Antibody Fv substitutions against bacterial ribosomal protein uS17

The starting design is an antibody Fv modelled against bacterial small ribosomal subunit protein uS17. All structures and outcomes here are computed predictions, not experimental measurements.

Target: MSSAANPARGSRKSEIGVVTSDKTAKTRRVEIDRLVSHPKYGKFQRRRTVAIAHDEEQISHAGDLVEIVETRPISKTKHWRVVRVIRSSASASDQADS

Starting design: VH: QVQLQQSDAELVKPGASVKISCKASGYDFFMQFFHWVKQKPEQGLEWIGYIFTRDGSIKYNEKFKGKATLTADKSSSTAYMQLNSLTSEDSAVYFCKMQIDHYWGQGTTLTVSS VL: DIVMTQSQKFMSTSLGNRVSVTCKASQNIRSNLAWFQQKPGQSPKTLIYSASTRQSGVPDRFTGSGSGTDFTLTINNVQSEDLAEYFCQQYYTSPDTFGGGTKLEIK

Structure prediction before any mutation:
Amino acid sequence: MSSAANPARGSRKSEIGVVTSDKTAKTRRVEIDRLVSHPKYGKFQRRRTVAIAHDEEQISHAGDLVEIVETRPISKTKHWRVVRVIRSSASASDQADS
Amino acid sequence: QVQLQQSDAELVKPGASVKISCKASGYDFFMQFFHWVKQKPEQGLEWIGYIFTRDGSIKYNEKFKGKATLTADKSSSTAYMQLNSLTSEDSAVYFCKMQIDHYWGQGTTLTVSS
Amino acid sequence: DIVMTQSQKFMSTSLGNRVSVTCKASQNIRSNLAWFQQKPGQSPKTLIYSASTRQSGVPDRFTGSGSGTDFTLTINNVQSEDLAEYFCQQYYTSPDTFGGGTKLEIK
């Protein structure tokens, strides 16, 4: 069974989240927060999903808002890849680069 | 699909305050930087600041500290910018903008006239 | 603050031509650059983000290139609807800053 050759980008699952750990050089813990309404009460509930993503080029750091895409497993827990840094948060990103 | 709907144009007198709203539709926007941008006629764009909806953190352009106050209401998916102590220099079109999808609101024209 | 410079304020071209709009950052912004199109009386519309990624719904004739400090928006096969002003924006560090704009005229 061959996978579809060159699928459109939208065929892969994509998520947006905040990097909460970058302790390992090419591994990022990404929290995906959603606010969903409760069907009966209309009260919002926070739903949090954690993804472990591979960052081959080490472009992301803790605090960054990133886009990740689903990929073939790189390891037992790494089923995602960081594809871009959307923006660093103000507290994490306001350090001057030289 | 994400849409940004801004409040209607405002005509106000010098010294007043105004609060401009930017309502987002879409359930995934809570990991979002809402930016505000000023454009005067025949001039470029000036960044005012952002509010990050995940944690409420705010960053202002130093030029607009004290002039602008940014807030957000997660339950209504609405970001707000209040402009204080208005002068004719504050007459401009003000845009909100979402970071992730880079969508712009339609703009809110503010006219400060005696 | 990072100064974004668009050295050409006005450009004029003919239908079907290729035109390049340049943007230079005063310091390295990696690829944290977006290009916007603004038509008279309208709000800006994002064309390119992350220096080279086309926004959904943007025709393939718009391409972005560059990284670091030198960036280019290329418009191939210019169409009459491309009459607009084009701005770059850096979002690498706060405050975000915009280029001064380049107005494209179609002869």

Binder residues are marked HC (heavy chain) or LC (light chain), and unmarked residues belong to the target. Numbering is sequential along each chain.

HC Met31, Phe33 and Ile100 cover a largely hydrophobic patch including Ile16, Val18, Leu65 and Ile86. HC Arg54 pairs with Glu31 and Asp33, while HC Tyr50, HC Gln99 and LC Asp96 surround Arg87. Each variant is compared with the parent sequence, the best design so far.

1. HC Phe33, in CDR-H1, rests on Leu65, Arg87 and Ser89, and LC Asp96 pairs with Arg87. HC Asp28 grazes Arg34, while LC Tyr92 lacks steady contact. What follows from HC p.Asp28Trp/p.Phe33Met with LC p.Tyr92Leu/p.Asp96Trp? Result: Predicted binding is weaker, with no reliable pose. Losing the ring or the salt bridge may be responsible.

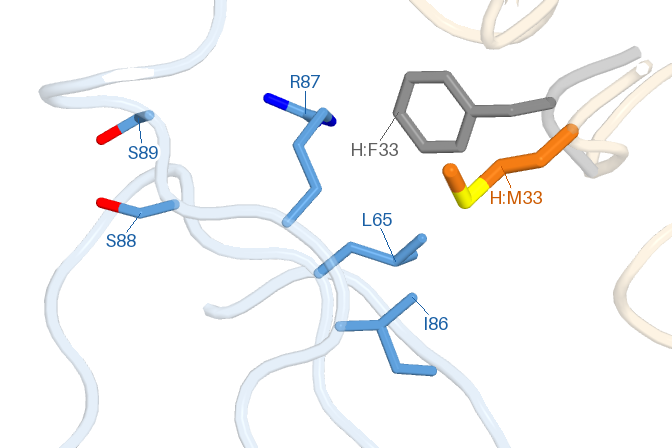
HC p.Phe33Met near Leu65 and Arg87, with the old side chain gray, the new one orange and target residues blue. These views use one predicted model apiece and draw its polar contacts as dashes; only those that persist from model to model count as bonds in the text.

2. How does HC p.Phe33Ser/p.Phe52Tyr/p.Ile100Met with LC p.Tyr91Trp fare? HC Phe33 and Ile100 both cover Leu65, while HC Phe52 skims Val18 and LC Tyr91 skims Ile86. Result: The variant is strongly disfavored by the calculation, and its placement is uncertain. Small, polar serine probably leaves the hydrophobic patch poorly covered.

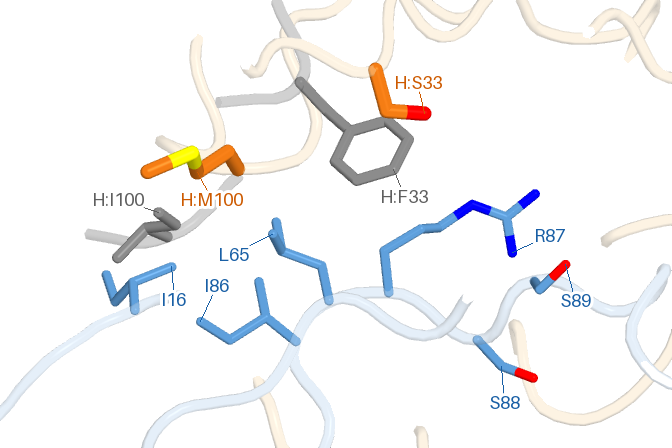
HC p.Ile100Met/p.Phe33Ser beside Ile16, Leu65, Ile86 and Arg87.

3. HC Phe30 lies against Leu35, and HC Gln99, in CDR-H3, hydrogen-bonds to Arg87 and the Ile86 backbone. What does HC p.Phe30Leu/p.Gln99Gly do? Result: It underperforms in silico and has no dependable pose. Glycine cannot make glutamine's side-chain bonds, a plausible cost.

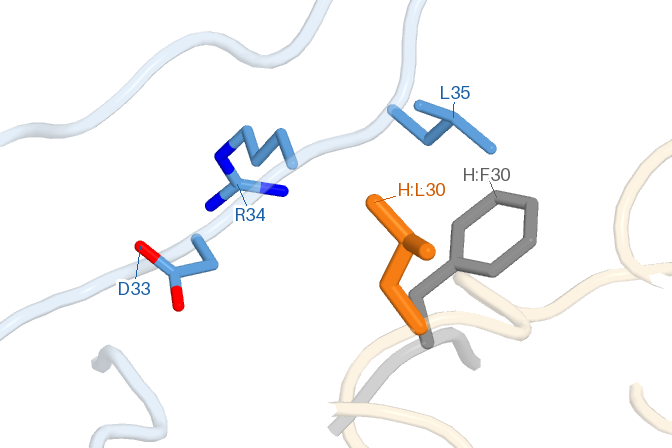
HC p.Phe30Leu near Leu35, overlaid on the parent's pose.

4. HC Arg54, in CDR-H2, pairs with Glu31 and Asp33. HC Gln99 and LC Asp96 hold Arg87, and LC Asn32 brushes Val85. What about HC p.Arg54Lys/p.Gln99Asp with LC p.Asn32Tyr/p.Asp96Glu? Result: This is expected to be a weaker binder, with unresolved contacts. Lysine and glutamate preserve charge but may spoil the pairing geometry.

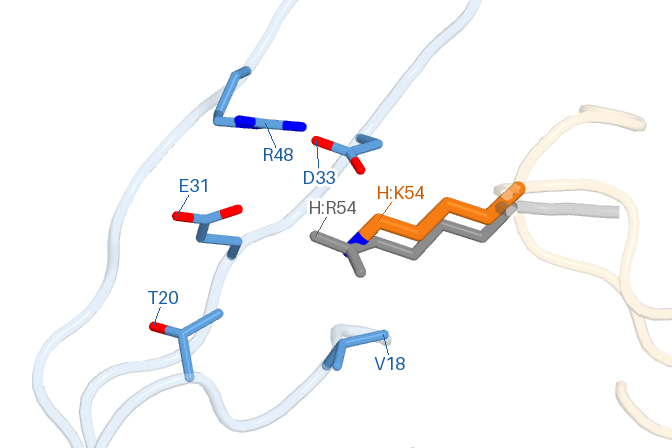
HC p.Arg54Lys near Glu31 and Asp33, overlaid on the parent's pose.

5. What happens with HC p.Tyr27Arg/p.Tyr50Asn/p.Phe52Leu and LC p.Asp96Lys? HC Tyr50 leans on Arg87 and bonds to the Ala90 backbone, and LC Asp96 pairs with Arg87. HC Phe52 grazes Leu65, while HC Tyr27 has no steady partner. Result: Predicted binding is much weaker, and no convincing pose emerges. Lysine may repel Arg87, and asparagine lacks tyrosine's reach.

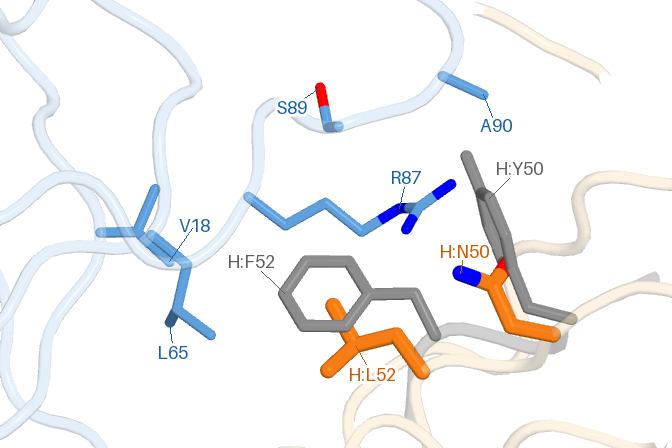
HC p.Tyr50Asn/p.Phe52Leu near Leu65, Arg87 and Ala90, overlaid on the parent's pose.

6. HC Arg54 meets Glu31 and Asp33, and HC Ile100 sits on Ile16, Leu65 and Ile86. LC Tyr49, in the framework, skims Arg84, and LC Tyr91 skims Arg87. How does HC p.Arg54Gln/p.Ile100Phe with LC p.Tyr49Ser/p.Tyr91Phe compare? Result: The calculation disfavors it and cannot place it confidently. Glutamine forfeits the salt bridges, and phenylalanine may crowd the patch.

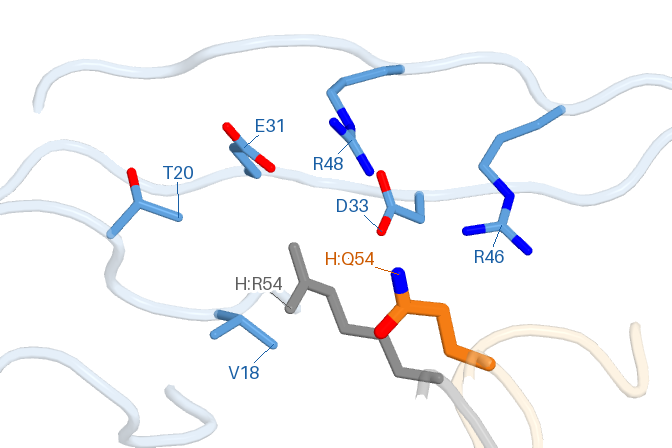
HC p.Arg54Gln near Glu31 and Asp33, overlaid on the parent's pose.

7. HC Phe30 touches Leu35, while LC Tyr92 has no lasting contact. What comes of HC p.Phe30Tyr with LC p.Tyr92Phe? Result: Predicted binding is about unchanged, so the parent sequence stays. HC Tyr30 additionally reaches Asp33 and Arg46, without evident benefit, and LC Phe92 remains unengaged.

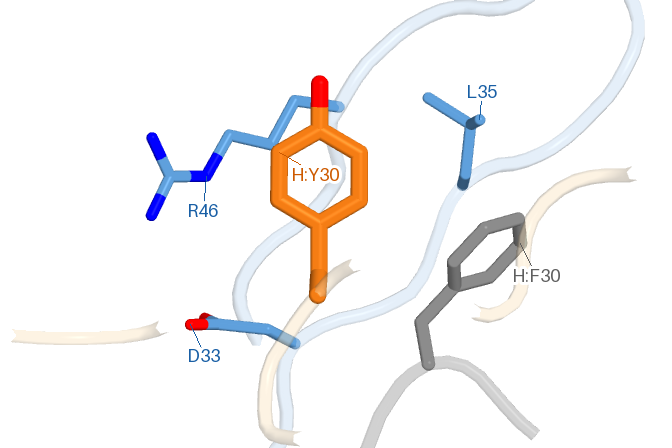
HC p.Phe30Tyr beside Asp33, Leu35 and Arg46.

8. LC Asn32, in CDR-L1, only brushes Val85, and HC Phe30 rests on Leu35. What does HC p.Phe30Leu with LC p.Asn32Leu do? Result: It outperforms in silico and becomes the parent sequence. LC Leu32 settles against Val85, plausibly a better nonpolar match. HC Leu30 contacts Asp33, Arg34, Leu35 and Arg46, and the HC Ile100 backbone bonds to Arg84. Either substitution could be responsible.

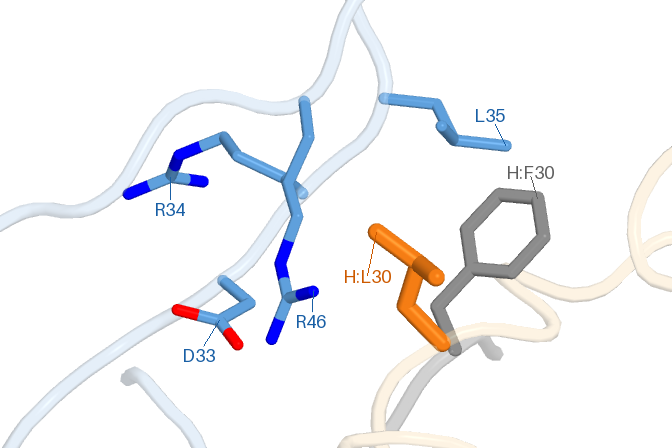
HC p.Phe30Leu beside Asp33, Arg34, Leu35 and Arg46.

9. How does HC p.Asp28Asn/p.Leu30Phe/p.Gln99Glu with LC p.Leu32Asn fare? HC Asp28 and Leu30 lie by Asp33 through Leu35, HC Gln99 bonds to Ile86 and Arg87, and LC Leu32 covers Val85. Result: Predicted binding is weaker. HC Glu99 forms a salt bridge with Arg87 but loses the Ile86 backbone bond, and LC Asn32 releases Val85. Those losses may outweigh the new pairing.

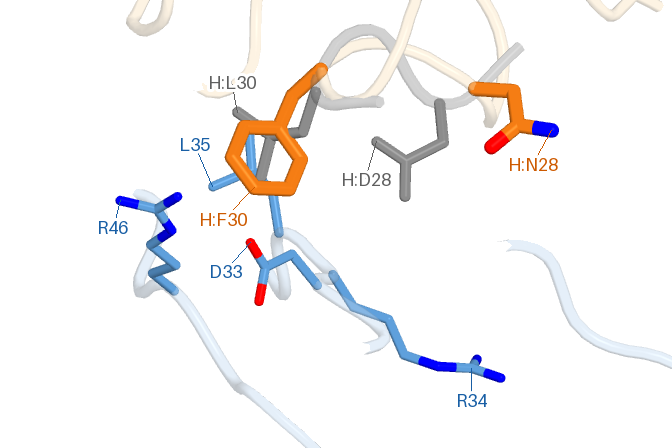
HC p.Leu30Phe/p.Asp28Asn beside Asp33, Arg34, Leu35 and Arg46.

10. LC Leu32 sits on Val85, and LC Tyr91 grazes Ile86 and Arg87. What follows from LC p.Leu32Arg/p.Tyr91Phe? Result: The variant underperforms in silico. LC Arg32 keeps Val85, pairs with Asp64 and bonds to Ser88 and the Ile59 backbone. However, the pose shifts and HC Met31 leaves Val18, so local gains may cost fit elsewhere.

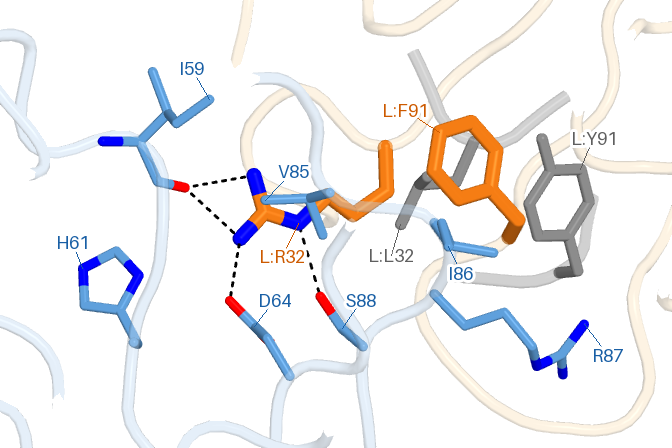
LC p.Leu32Arg/p.Tyr91Phe near Asp64, Val85, Arg87 and Ser88.

11. What about HC p.Phe33Tyr/p.Ile58Pro/p.Lys59Ile with LC p.Tyr91Leu? HC Phe33 covers Leu65 and Arg87, HC Ile58 bonds backbone to backbone with Asp97, HC Lys59 skims that same tail, and LC Tyr91 skims Ile86. Result: It is expected to be a weaker binder. HC Tyr33 keeps the ring's contacts, but the other substituted residues disengage, and HC Ile100 loses Arg84 and Ile86. Proline's lack of a backbone NH may contribute.

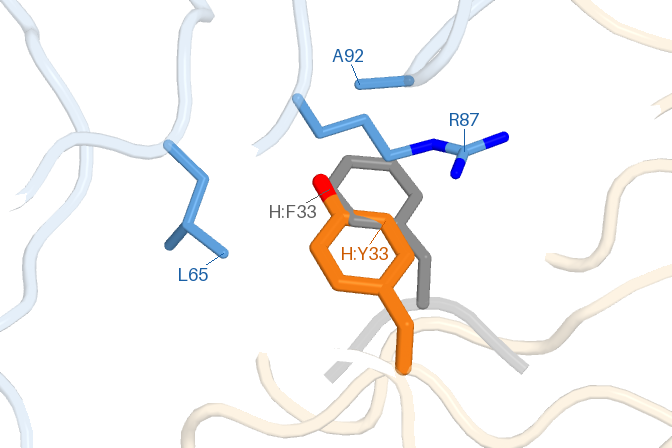
HC p.Phe33Tyr beside Leu65, Arg87 and Ala92.

12. HC Asp101 forms a salt bridge with Arg84, which LC Ser50 only grazes. What does HC p.Asp101Thr with LC p.Ser50Asp do? Result: It is disfavored by the calculation. LC Asp50 takes over the salt bridge, but the HC Ile100 backbone bond to Arg84 disappears. The direction from which Arg84 is approached may matter.

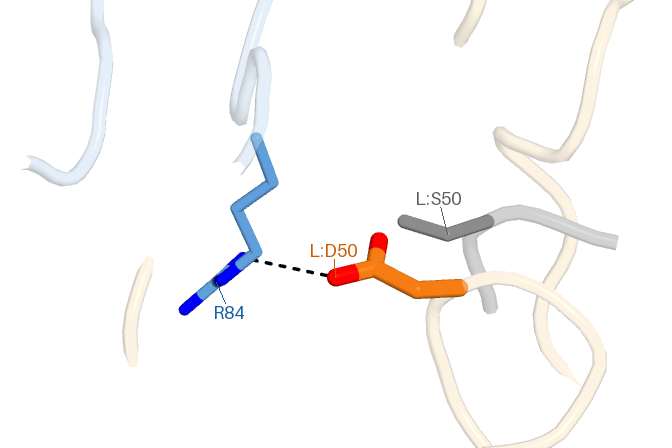
LC p.Ser50Asp beside Arg84.

13. How does HC p.Ile58Val with LC p.Leu32Lys/p.Ser52Asn/p.Asp96Asn compare? HC Ile58 bonds to the Asp97 backbone, LC Leu32 covers Val85, LC Asp96 pairs with Arg87, and LC Ser52 is unengaged. Result: Predicted binding is far weaker, with no trustworthy pose. Placing a charge against Val85 while removing Arg87's acidic partner could explain it.

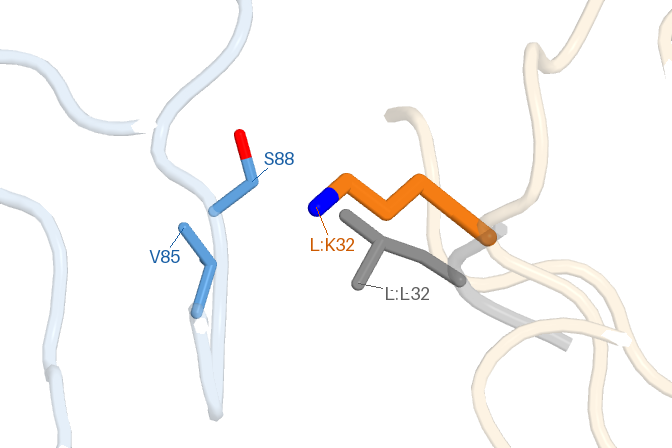
LC p.Leu32Lys near Val85 and Ser88, overlaid on the parent's pose.

14. HC Arg54 pairs with Glu31 and Asp33, and LC Arg30 bonds to Ser88. LC Tyr92 rests on Ala90, which LC Thr93 brushes. What comes of HC p.Arg54Thr with LC p.Arg30Tyr/p.Tyr92Val/p.Thr93Tyr? Result: It underperforms badly in silico, and its position is unsettled. Removing both arginines probably sacrifices useful polar contacts.

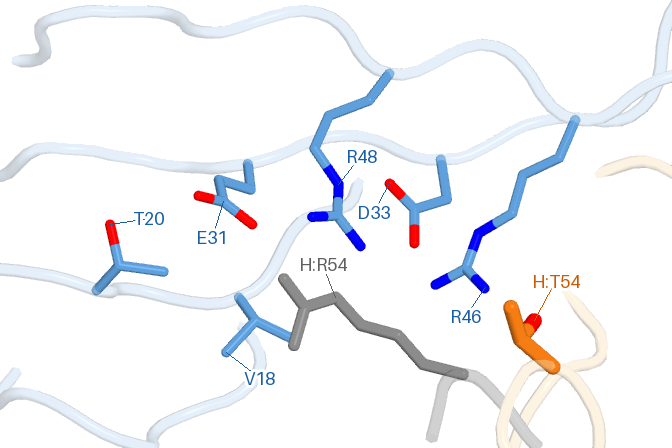
HC p.Arg54Thr near Glu31 and Asp33, overlaid on the parent's pose.

15. What happens with HC p.Asp28Asn/p.Leu30Phe and LC p.Thr93Ser/p.Ser94Thr? HC Asp28 grazes Asp33 through Leu35, where HC Leu30 packs. In CDR-L3, LC Thr93 skims Ala90 and Ser91, and LC Ser94 bonds to Arg87. Result: The calculation favors this variant, making it the parent sequence. The substituted residues' contacts do not explain why, as they all fade. Elsewhere HC Met31 leaves Val18, but HC His102 bonds to Arg84, and LC Arg30 meets His61 and pairs with Asp64, possibly a net gain. Variant 9 shares both HC substitutions, so their context seems to matter.

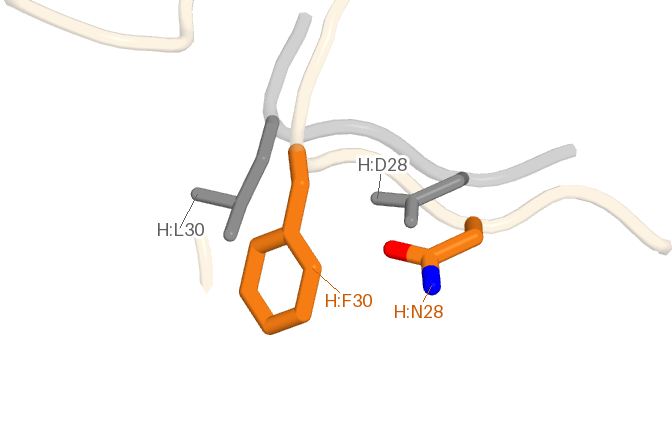
HC p.Leu30Phe/p.Asp28Asn, with the old binder overlaid on the new pose and no target residue near enough to draw.

16. HC His102 bonds to Arg84, and LC Ile29 is unengaged. LC Tyr92 packs against Ser88 and bonds to it through its backbone, while LC Asp96 pairs with Arg87. How does HC p.His102Asp with LC p.Ile29Val/p.Tyr92Phe/p.Asp96Tyr fare? Result: It is expected to be a stronger binder and becomes the parent sequence. LC Phe92 adds Ala90 packing and a backbone bond to Ser91, which LC Tyr96 also contacts and hydrogen-bonds. Arg87 trades HC Gln99 for HC Tyr50, while HC Asp102 and LC Val29 have no steady partners. A closer fit around Ala90 and Ser91 may offset the lost salt bridge.

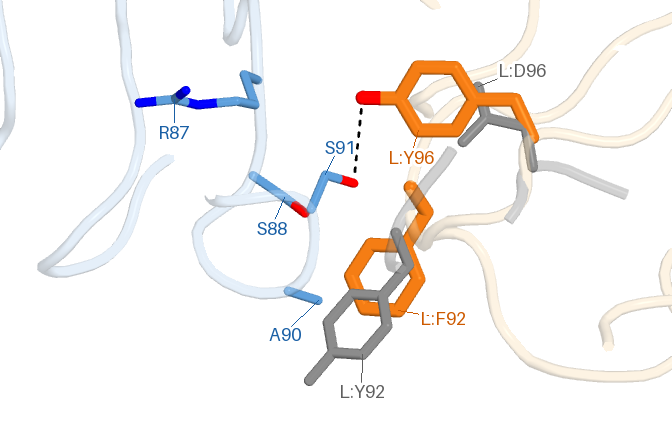
LC p.Tyr92Phe/p.Asp96Tyr beside Arg87, Ser88, Ala90 and Ser91.

17. What does HC p.Tyr50Asp/p.Asp101Met/p.Asp102His with LC p.Tyr49Ser do? HC Tyr50 bonds to Arg87, LC Tyr49 lies against Arg84, and neither aspartate has steady contact. Result: Predicted binding is weaker, and the pose moves. HC Asp50 pairs with Arg87, but Arg84 loses LC Tyr49's packing and HC Ile100's backbone bond, probably the greater cost.

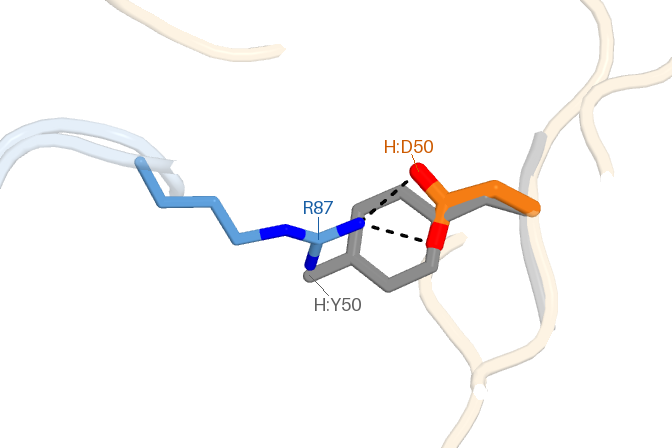
HC p.Tyr50Asp near Arg87, with the old binder overlaid on the new pose.

18. HC Ile58 now lacks a steady partner, and HC Gln99 bonds to the Ile86 backbone. What follows from HC p.Ile58Asn/p.Gln99Ser? Result: The variant underperforms in silico, in a shifted pose. HC Asn58 skims the tail around Asp97, and HC Ser99 merely grazes Arg84 and Ile86. Serine is likely too short to keep the bond.

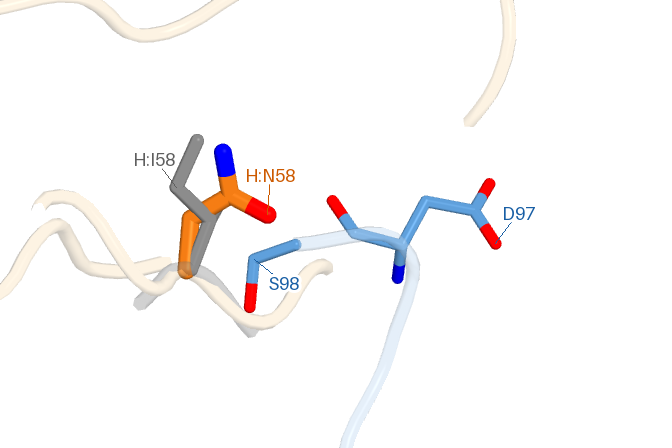
HC p.Ile58Asn near Asp97 and Ser98, with the old binder overlaid on the new pose.

Variant 16 is the best overall. Its predicted binding is much stronger than the starting design's, though the modelled interface is only moderately confident. It carries HC p.Asp28Asn/p.His102Asp and LC p.Ile29Val/p.Asn32Leu/p.Tyr92Phe/p.Thr93Ser/p.Ser94Thr/p.Asp96Tyr.

Final design: VH: QVQLQQSDAELVKPGASVKISCKASGYNFFMQFFHWVKQKPEQGLEWIGYIFTRDGSIKYNEKFKGKATLTADKSSSTAYMQLNSLTSEDSAVYFCKMQIDDYWGQGTTLTVSS VL: DIVMTQSQKFMSTSLGNRVSVTCKASQNVRSLLAWFQQKPGQSPKTLIYSASTRQSGVPDRFTGSGSGTDFTLTINNVQSEDLAEYFCQQYFSTPYTFGGGTKLEIK

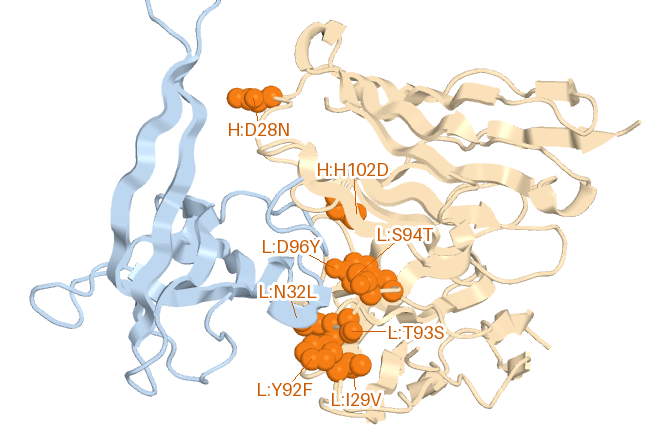
The final complex, with the target pale blue, the binder pale orange and side chains differing from the start as orange spheres.

What does this target want from a binder? Substitutions always came in groups, so individual preferences are inferences. The predictions favor nonpolar cover for Ile16, Leu65, Val85 and Ile86, supplied by HC Met31, Phe33, Phe52 and Ile100 and by LC Leu32. They favor glutamine at HC 99 to reach the Ile86 backbone, tyrosines at HC 50 and LC 49 for Arg87 and Arg84, and arginine at LC 30 for Asp64. Around Ser88, Ala90 and Ser91, they favor aromatic LC Phe92 and Tyr96.

The predictions argue against shortening HC Gln99, putting a charge at LC 32, or adding salt bridges at the expense of packing and backbone bonds. Variants replacing HC Arg54 also fare worse, although the final model leaves it near the like charges of Arg46 and Arg87, so its role there is uncertain.